# A minibinder at the strand edge of a cupin domain

The starting design was a 69-residue minibinder that lay with its third strand along a strand of the target, a cupin type-2 domain-containing protein from unclassified Candidatus Tectomicrobia.

Target sequence: MSGEGRPEGGRALAVNLGEMVRFVPGGISSRTVFKDERGQAILFCLAPGEDLLEHTAAHPAAVHILEGSGTFEMEGEVHPAAPGALFHLPARLPHAVRAEPGGKGLVFLLTMFFLPK

Starting binder: QNLLEYAEKYKDYFGIRIDEISEDKKNVRLTMLFKGKIKIVEIDSEEFMSALEEYSDYDELFSAIYSLQ

Here is the predicted structure of the unmutated complex.
């Protein structure tokens, strides 16, 4: 009886995302912040002028822009990607992300919510 | 180690080339072909190995490595 109701799912975590930022020259870096059976969070760092070409994902996600500048494209519209911006993506929604050419790159946290099967 | 075994096994796998494994072996840098464009991507070695074990389809593997899955 004692011990029922304890926290479940993954391990508790405290991190500074800014200290995890890492750019690959001319490329894209992704680093998993946490992952469990219900979802994951990935830190993406796009070098200036790099992009994640239009694609879809099987799970819903929230994209939170942390540093730099660029654009986020979905539903035929181009949105500024700047610190504080947040984009919610339902599963299978086409989208693309671009870091400003000649800038400092683009850093964002992607939190994905796994759909039950 | 497991990452080196995967690198040897998959060095000629279409569309993905392992360019560098970090000194602590926690990160891998890839050159990959996605939608007709060459992309340089660095990801966690554990995520790369997990994707290789889980996905046999090239497009699914790239989606797992490259972007929002």
């Amino acid at each position: 009886m004692s011990g029922e109701g304890r926290p479940e799912g993954g391990r508790a975590l405290a991190v500074n995302l800014g200290e995890m930022v890492r750019f690959v020259p001319g490329g894209i870096s992704s680093r998993t912040v946490f992952k469990d059976e219900r979802g994951q969070a990935i830190l993406f760092c796009l070098a200036p002028g790099e992009d994640l070409l239009e694609h879809t994902a099987a799970h819903p996600a929230a994209v939170h822009i942390l540093e730099g500048s660029g654009t986020f494209e979905m539903e035929g519209e181009v949105h500024p990607a700047a610190p504080g911006a947040l984009f919610h993506l339902p599963a299978r929604l086409p989208h693309a992300v671009r870091a400003e050419p000649g800038g400092k790159g683009l850093v964002f946290l992607l939190t994905m919510f796994f759909l039950p099967k | 180690q497991n990452l080196l075994e995967y690198a040897e096994k998959y060095k000629d796998y279409f569309g993905i080339r392992i360019d560098e494994i970090s000194e602590d072996k926690k990160n891998v840098r890839l050159t990959m072909l996605f939608k007709g464009k060459i992309k340089i991507v660095e990801i966690d070695s554990e995520e790369f190995m997990s994707a290789l074990e889980e996905y046999s389809d090239y497009d699914e593997l790239f989606s797992a490595i490259y972007s929002l899955q």

Binder Ile40 and Glu42 formed backbone hydrogen bonds with the target's Ile28 and Ser30. Nearby, the binder's second strand, third helix and C-terminal tail rested against a target loop running from Asp51 through His55. All structures and binding effects here are computed estimates that only experiments could confirm.

Each design was made from the best design so far and compared with it, and substitutions were carried forward only where stated.

## The binder's strands and tail

After E20K, the modelled interface with the target was plausibly as stable as before. Neither glutamate nor lysine at this position on the binder's first strand kept a steady target contact, which probably explains why reversing the charge mattered so little.

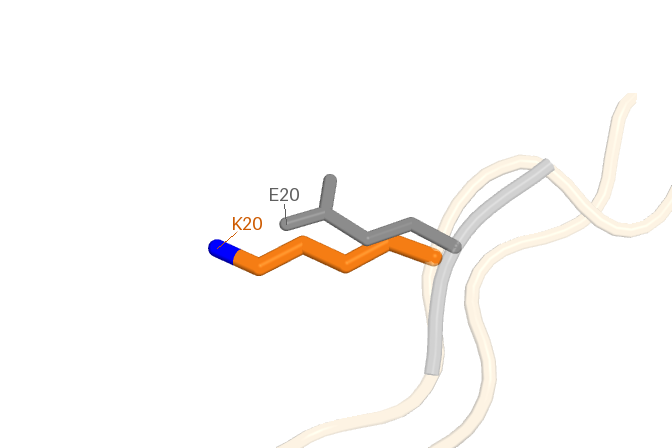
E20K, with no target residue near enough to draw; close-ups show the old side chain in gray, the new one in orange and target residues in blue. Here and below, any dashes link polar atoms that lie close in one sampled model; only those that persist from model to model count as bonds in the text.

Bearing the F34D and Q69L substitutions, the binder was predicted to bind with about unchanged strength. Aspartate gave up the contact that Phe34 had made with target Leu53, while the binder's last residue moved from target Met112 to Phe44 and Leu52. The pose shifted, and binder Lys37 and Lys39 also left Leu53. New hydrophobic packing at the tail may have offset these losses.

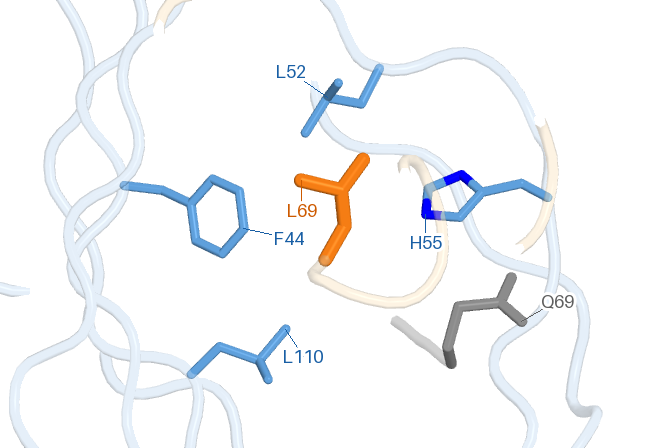
Q69L near target Phe44, Leu52, His55 and Leu110, with the old binder laid onto the new pose.

What E42D produced was far weaker predicted binding. Binder Glu42 had formed a salt bridge with target Arg22, touched Val24 and paired with the target's backbone. Aspartate keeps the charge but is one carbon shorter. The variant could not be placed reliably on the target, so no particular lost contact could be blamed.

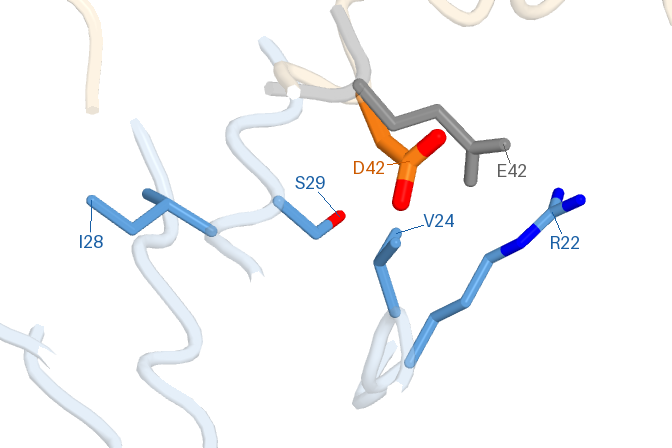
E42D laid onto the earlier design's pose, beside target Arg22, Val24, Ile28 and Ser29.

With D44S and S67T together, engagement with the target likely remained steady. Binder Asp44 had leaned on target Arg31 and hydrogen-bonded to Thr32, whereas serine only grazed Ser30. Binder Thr67 rested on target His55 as serine had. New hydrogen bonds from binder Asn27 to Arg31 and Glu47 to Thr32 may have compensated, although Glu47 lost its salt bridge to target Lys35.

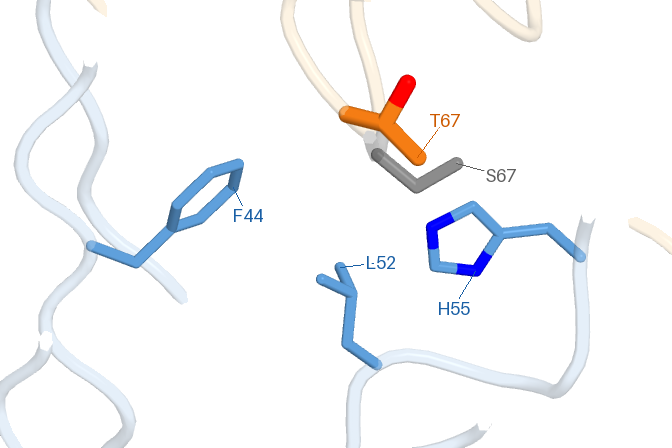
S67T beside target Phe44, Leu52 and His55.

## The binder's helices and third strand

The modelled interface after E53D and S67L was plausibly more stable, and this became the best design so far. Binder position 53, in the second helix, had no steady target contact with either acid. Leu67 kept serine's contact with target His55 and also reached Leu52, a natural partner for a hydrophobic side chain. That made leucine the likelier contributor, though the two substitutions were not separated. The gain came even as binder Lys35 and Lys39 lost some contacts with the target loop.

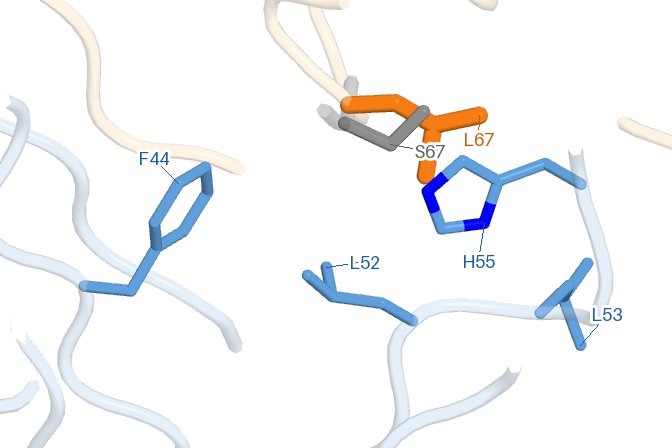
S67L among target Phe44, Leu52, Leu53 and His55.

With the I43A substitution, the binder was predicted to bind much less strongly. The contacts did not explain this, since isoleucine and alanine both merely brushed target Ser30. Isoleucine favors strand structure and can fill a protein's core, so it may have supported the binder's pairing strand from within.

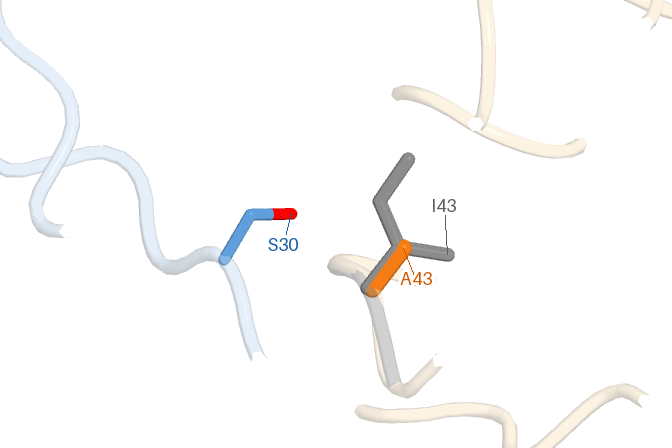
I43A next to target Ser30.

I43P produced far weaker predicted binding, and no reliable bound arrangement emerged. Proline lacks a backbone amide hydrogen and fits poorly within a strand. Both replacements were consistent with Ile43 holding the binder in shape despite its marginal contact with the target.

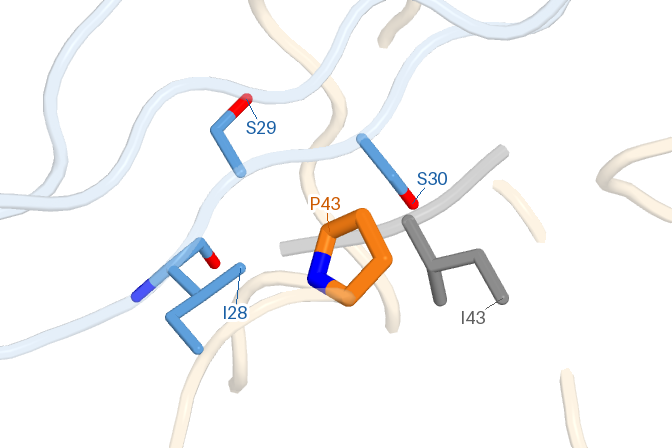
I43P laid onto the earlier design's pose, near target Ile28, Ser29 and Ser30.

## Around target Leu53 and Arg22

The F34Y variant's engagement with the target likely intensified, making it the best design so far. Tyrosine sat against target Leu53 just as phenylalanine had. Its hydroxyl might suit a partly exposed site while the ring preserves hydrophobic contact, but no new interaction accounted for the gain.

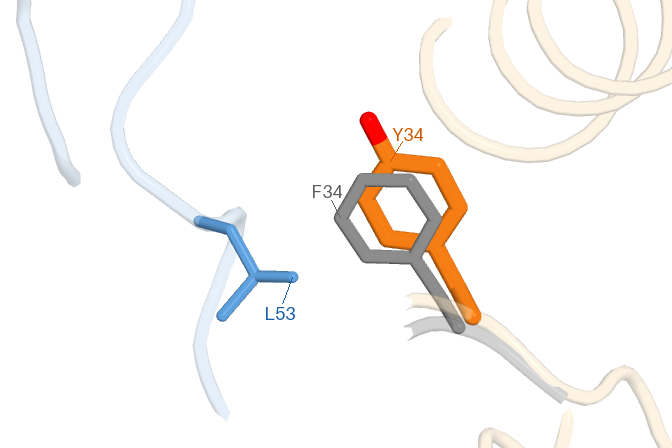
F34Y beside target Leu53.

After R29E, the interface was predicted to be about as stable as before. Binder Arg29 had placed a positive charge near target Arg22. Glutamate removed that apparent repulsion and still touched Val24, but formed no salt bridge. Exposed charges are screened by water, so the original pairing may have cost little.

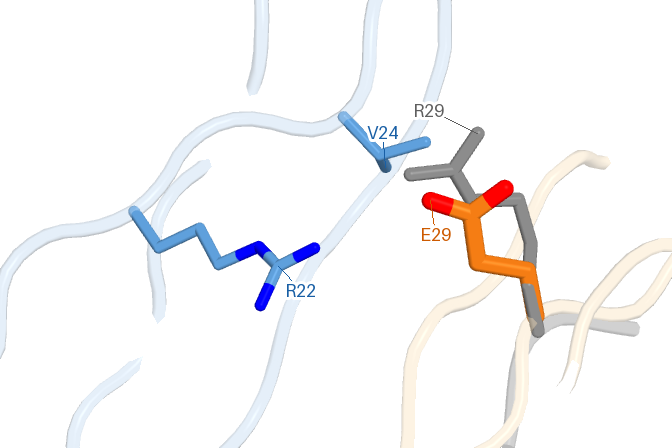
R29E near target Arg22 and Val24.

Bearing E42D, now alongside Tyr34, Asp53 and Leu67, the binder was expected to bind with essentially unchanged strength. Asp42 kept the backbone pairing and the salt bridge to target Arg22, and added another to Arg31. Its earlier collapse therefore could not mean that aspartate was simply too short. Perhaps the substitutions adopted since had made the pose more tolerant.

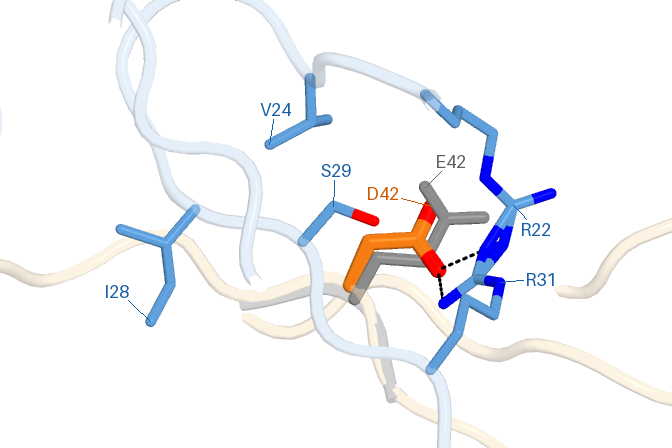
E42D among target Arg22, Val24, Ile28, Ser29 and Arg31.

What R29A and D44E produced together was weaker predicted binding. Binder Ala29 no longer reached target Val24, which both arginine and glutamate had touched. Binder Glu44 kept aspartate's hydrogen bonds to target Thr32 and added packing against Arg31 and Thr32, while binder Gln69 lost contact with target Ala57. Either lost packing or the longer acid could have been responsible.

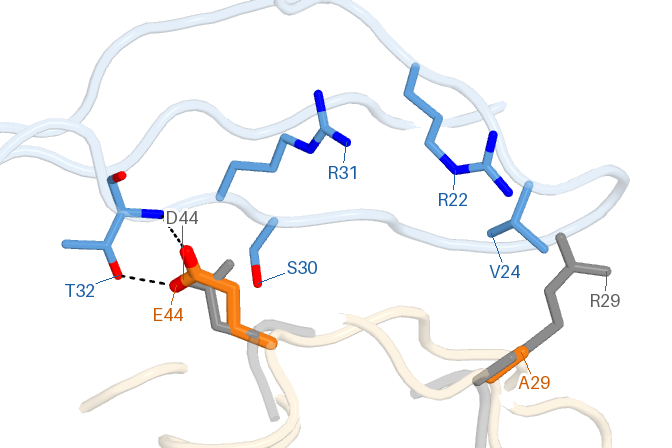
D44E and R29A, with target Arg22, Val24, Ser30, Arg31 and Thr32.

## Around target Leu52 and His55

The L67Q variant's engagement with the target likely faded. Glutamine hydrogen-bonded to target His55 and the backbone of Leu53, but gave up leucine's packing on Leu52. Polar groups must shed water to form such bonds, so these apparently could not replace the hydrophobic contact.

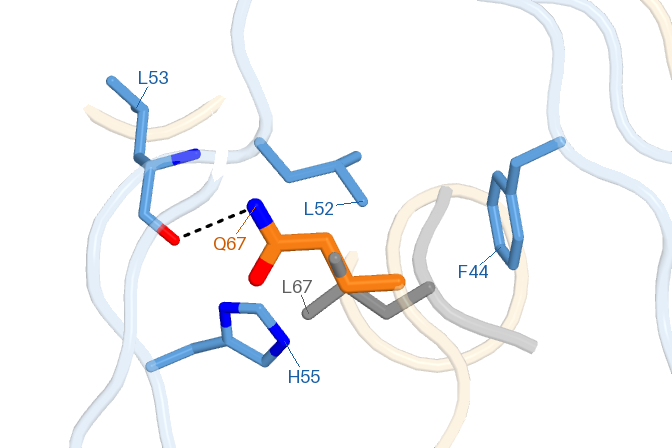
L67Q among target Phe44, Leu52, Leu53 and His55.

The modelled interface after L68G was plausibly more stable, and this became the best design so far. By this stage binder Leu68 lay against target Ser30 and Ile42, with a backbone hydrogen bond to Gln40. Glycine lost the packing but kept the bond. Its flexibility may have let the tail settle with less strain, although the contacts alone did not show why.

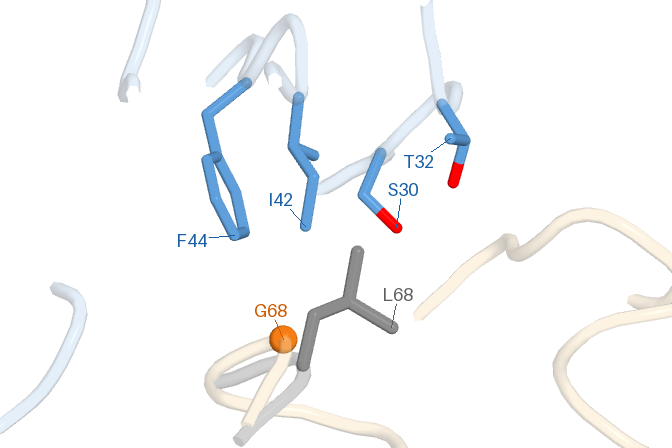
L68G near target Ser30, Thr32, Ile42 and Phe44.

Carrying I38P and S63Q, the binder was predicted to bind about as strongly as before. Binder position 38 had no steady target contact as isoleucine or proline. Gln63 reached the backbone of target Thr56 with a hydrogen bond that serine had not made, while binder Lys39 stopped packing on target Leu53. These small changes may have cancelled.

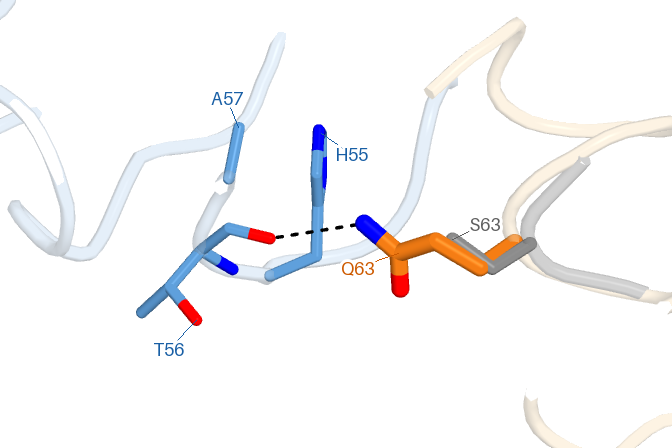
S63Q beside target His55, Thr56 and Ala57.

T31S left predicted binding essentially unaltered. Neither residue at this position on the binder's second strand held a steady target contact. Binder Lys39 again came off target Leu53, suggesting that this contact alone counted for little.

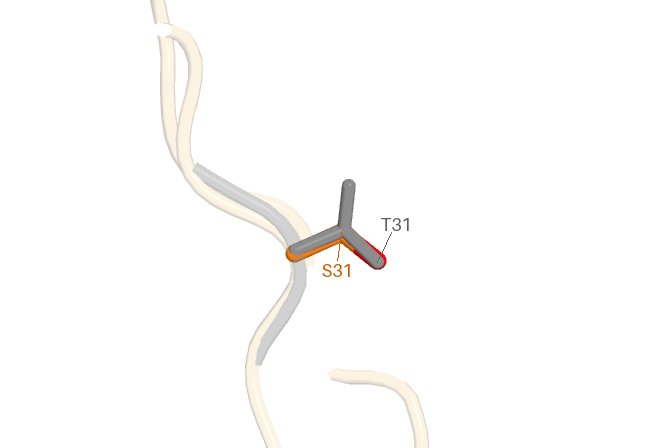
T31S, with no target residue near enough to draw.

The L67K variant's engagement with the target likely faded sharply. Lysine still touched target His55 but lost Leu52. Binder Tyr34 and Lys39 also left target Leu53, and Lys39 lost its salt bridge to Asp51. A charge beside this hydrophobic patch seemed more disruptive than neutral glutamine had been.

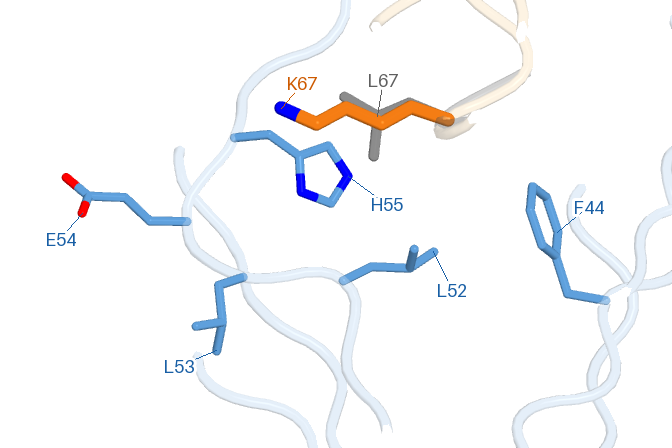
L67K among target Phe44, Leu52, Leu53, Glu54 and His55.

## The flanks of the paired strands

After D19A and F62Y, the modelled interface was plausibly much less stable. Binder position 19 had no steady target contact either way. Binder Phe62 had rested on target Leu53, but tyrosine did not, and the hydrogen bond from binder Gln69 to target His55 disappeared too. The added hydroxyl may have been hard to accommodate here, although an effect of D19A on the binder's fold could not be excluded.

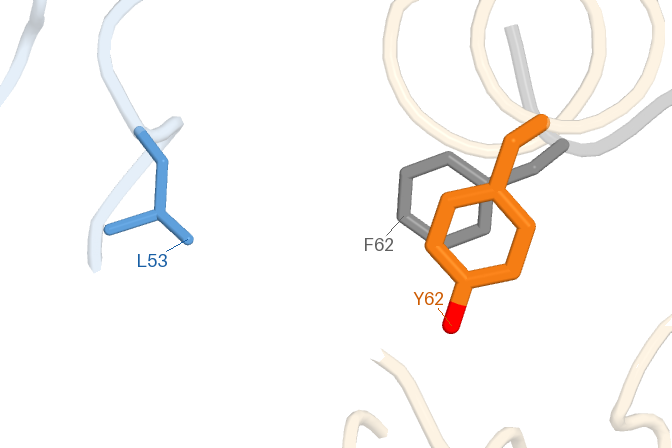
F62Y beside target Leu53.

Bearing E47D, the binder was predicted to bind with about the same strength. The shorter acid exchanged a salt bridge to target Lys35 for one to Arg6. It also gained a hydrogen bond to target Thr32 as binder Asp44 lost one, so this polar margin appeared able to swap partners at little cost.

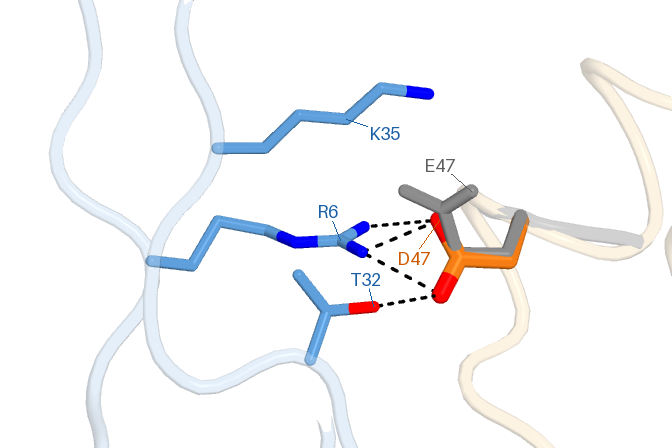
E47D near target Arg6, Thr32 and Lys35.

## What the target wants from a binder

The best design overall carried F34Y, E53D, S67L and L68G. It had a confidently modelled interface and was predicted to bind far better than the starting design.

Final binder: QNLLEYAEKYKDYFGIRIDEISEDKKNVRLTMLYKGKIKIVEIDSEEFMSALDEYSDYDELFSAIYLGQ

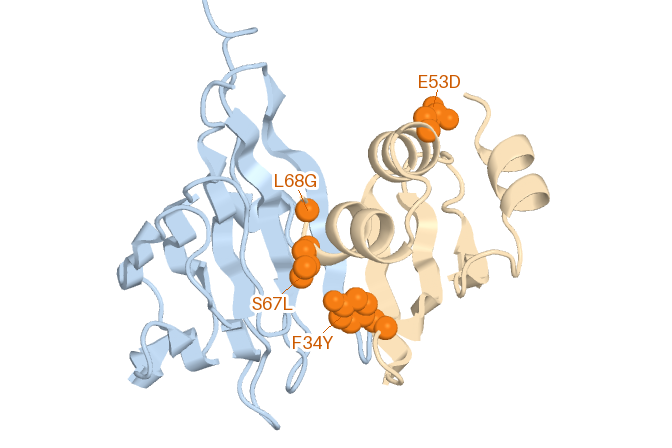
The final complex, with the target in pale blue, the binder in pale orange and side chains that differ from the start as orange spheres.

The predictions favored an intact binder strand pairing with target Ile28 and Ser30 through positions 40 and 42, with isoleucine retained at 43 rather than alanine or proline. An acid at 42 met target Arg22, and glutamate was the safer choice because aspartate was tolerated in only one of two backgrounds. Binder Asp44 and Glu47 supplied polar contacts to target Thr32 and Lys35 that appeared more adaptable.

Against target Leu52 and Leu53, the predictions favored hydrophobic surfaces, supplied by binder Tyr34, Phe62, Tyr66 and Leu67, with Lys39 pairing with target Asp51 alongside. They disfavored glutamine and especially lysine at 67, and cast suspicion on tyrosine at 62. In the tail they preferred glycine to leucine at 68, where a backbone hydrogen bond to target Gln40 needed no side chain.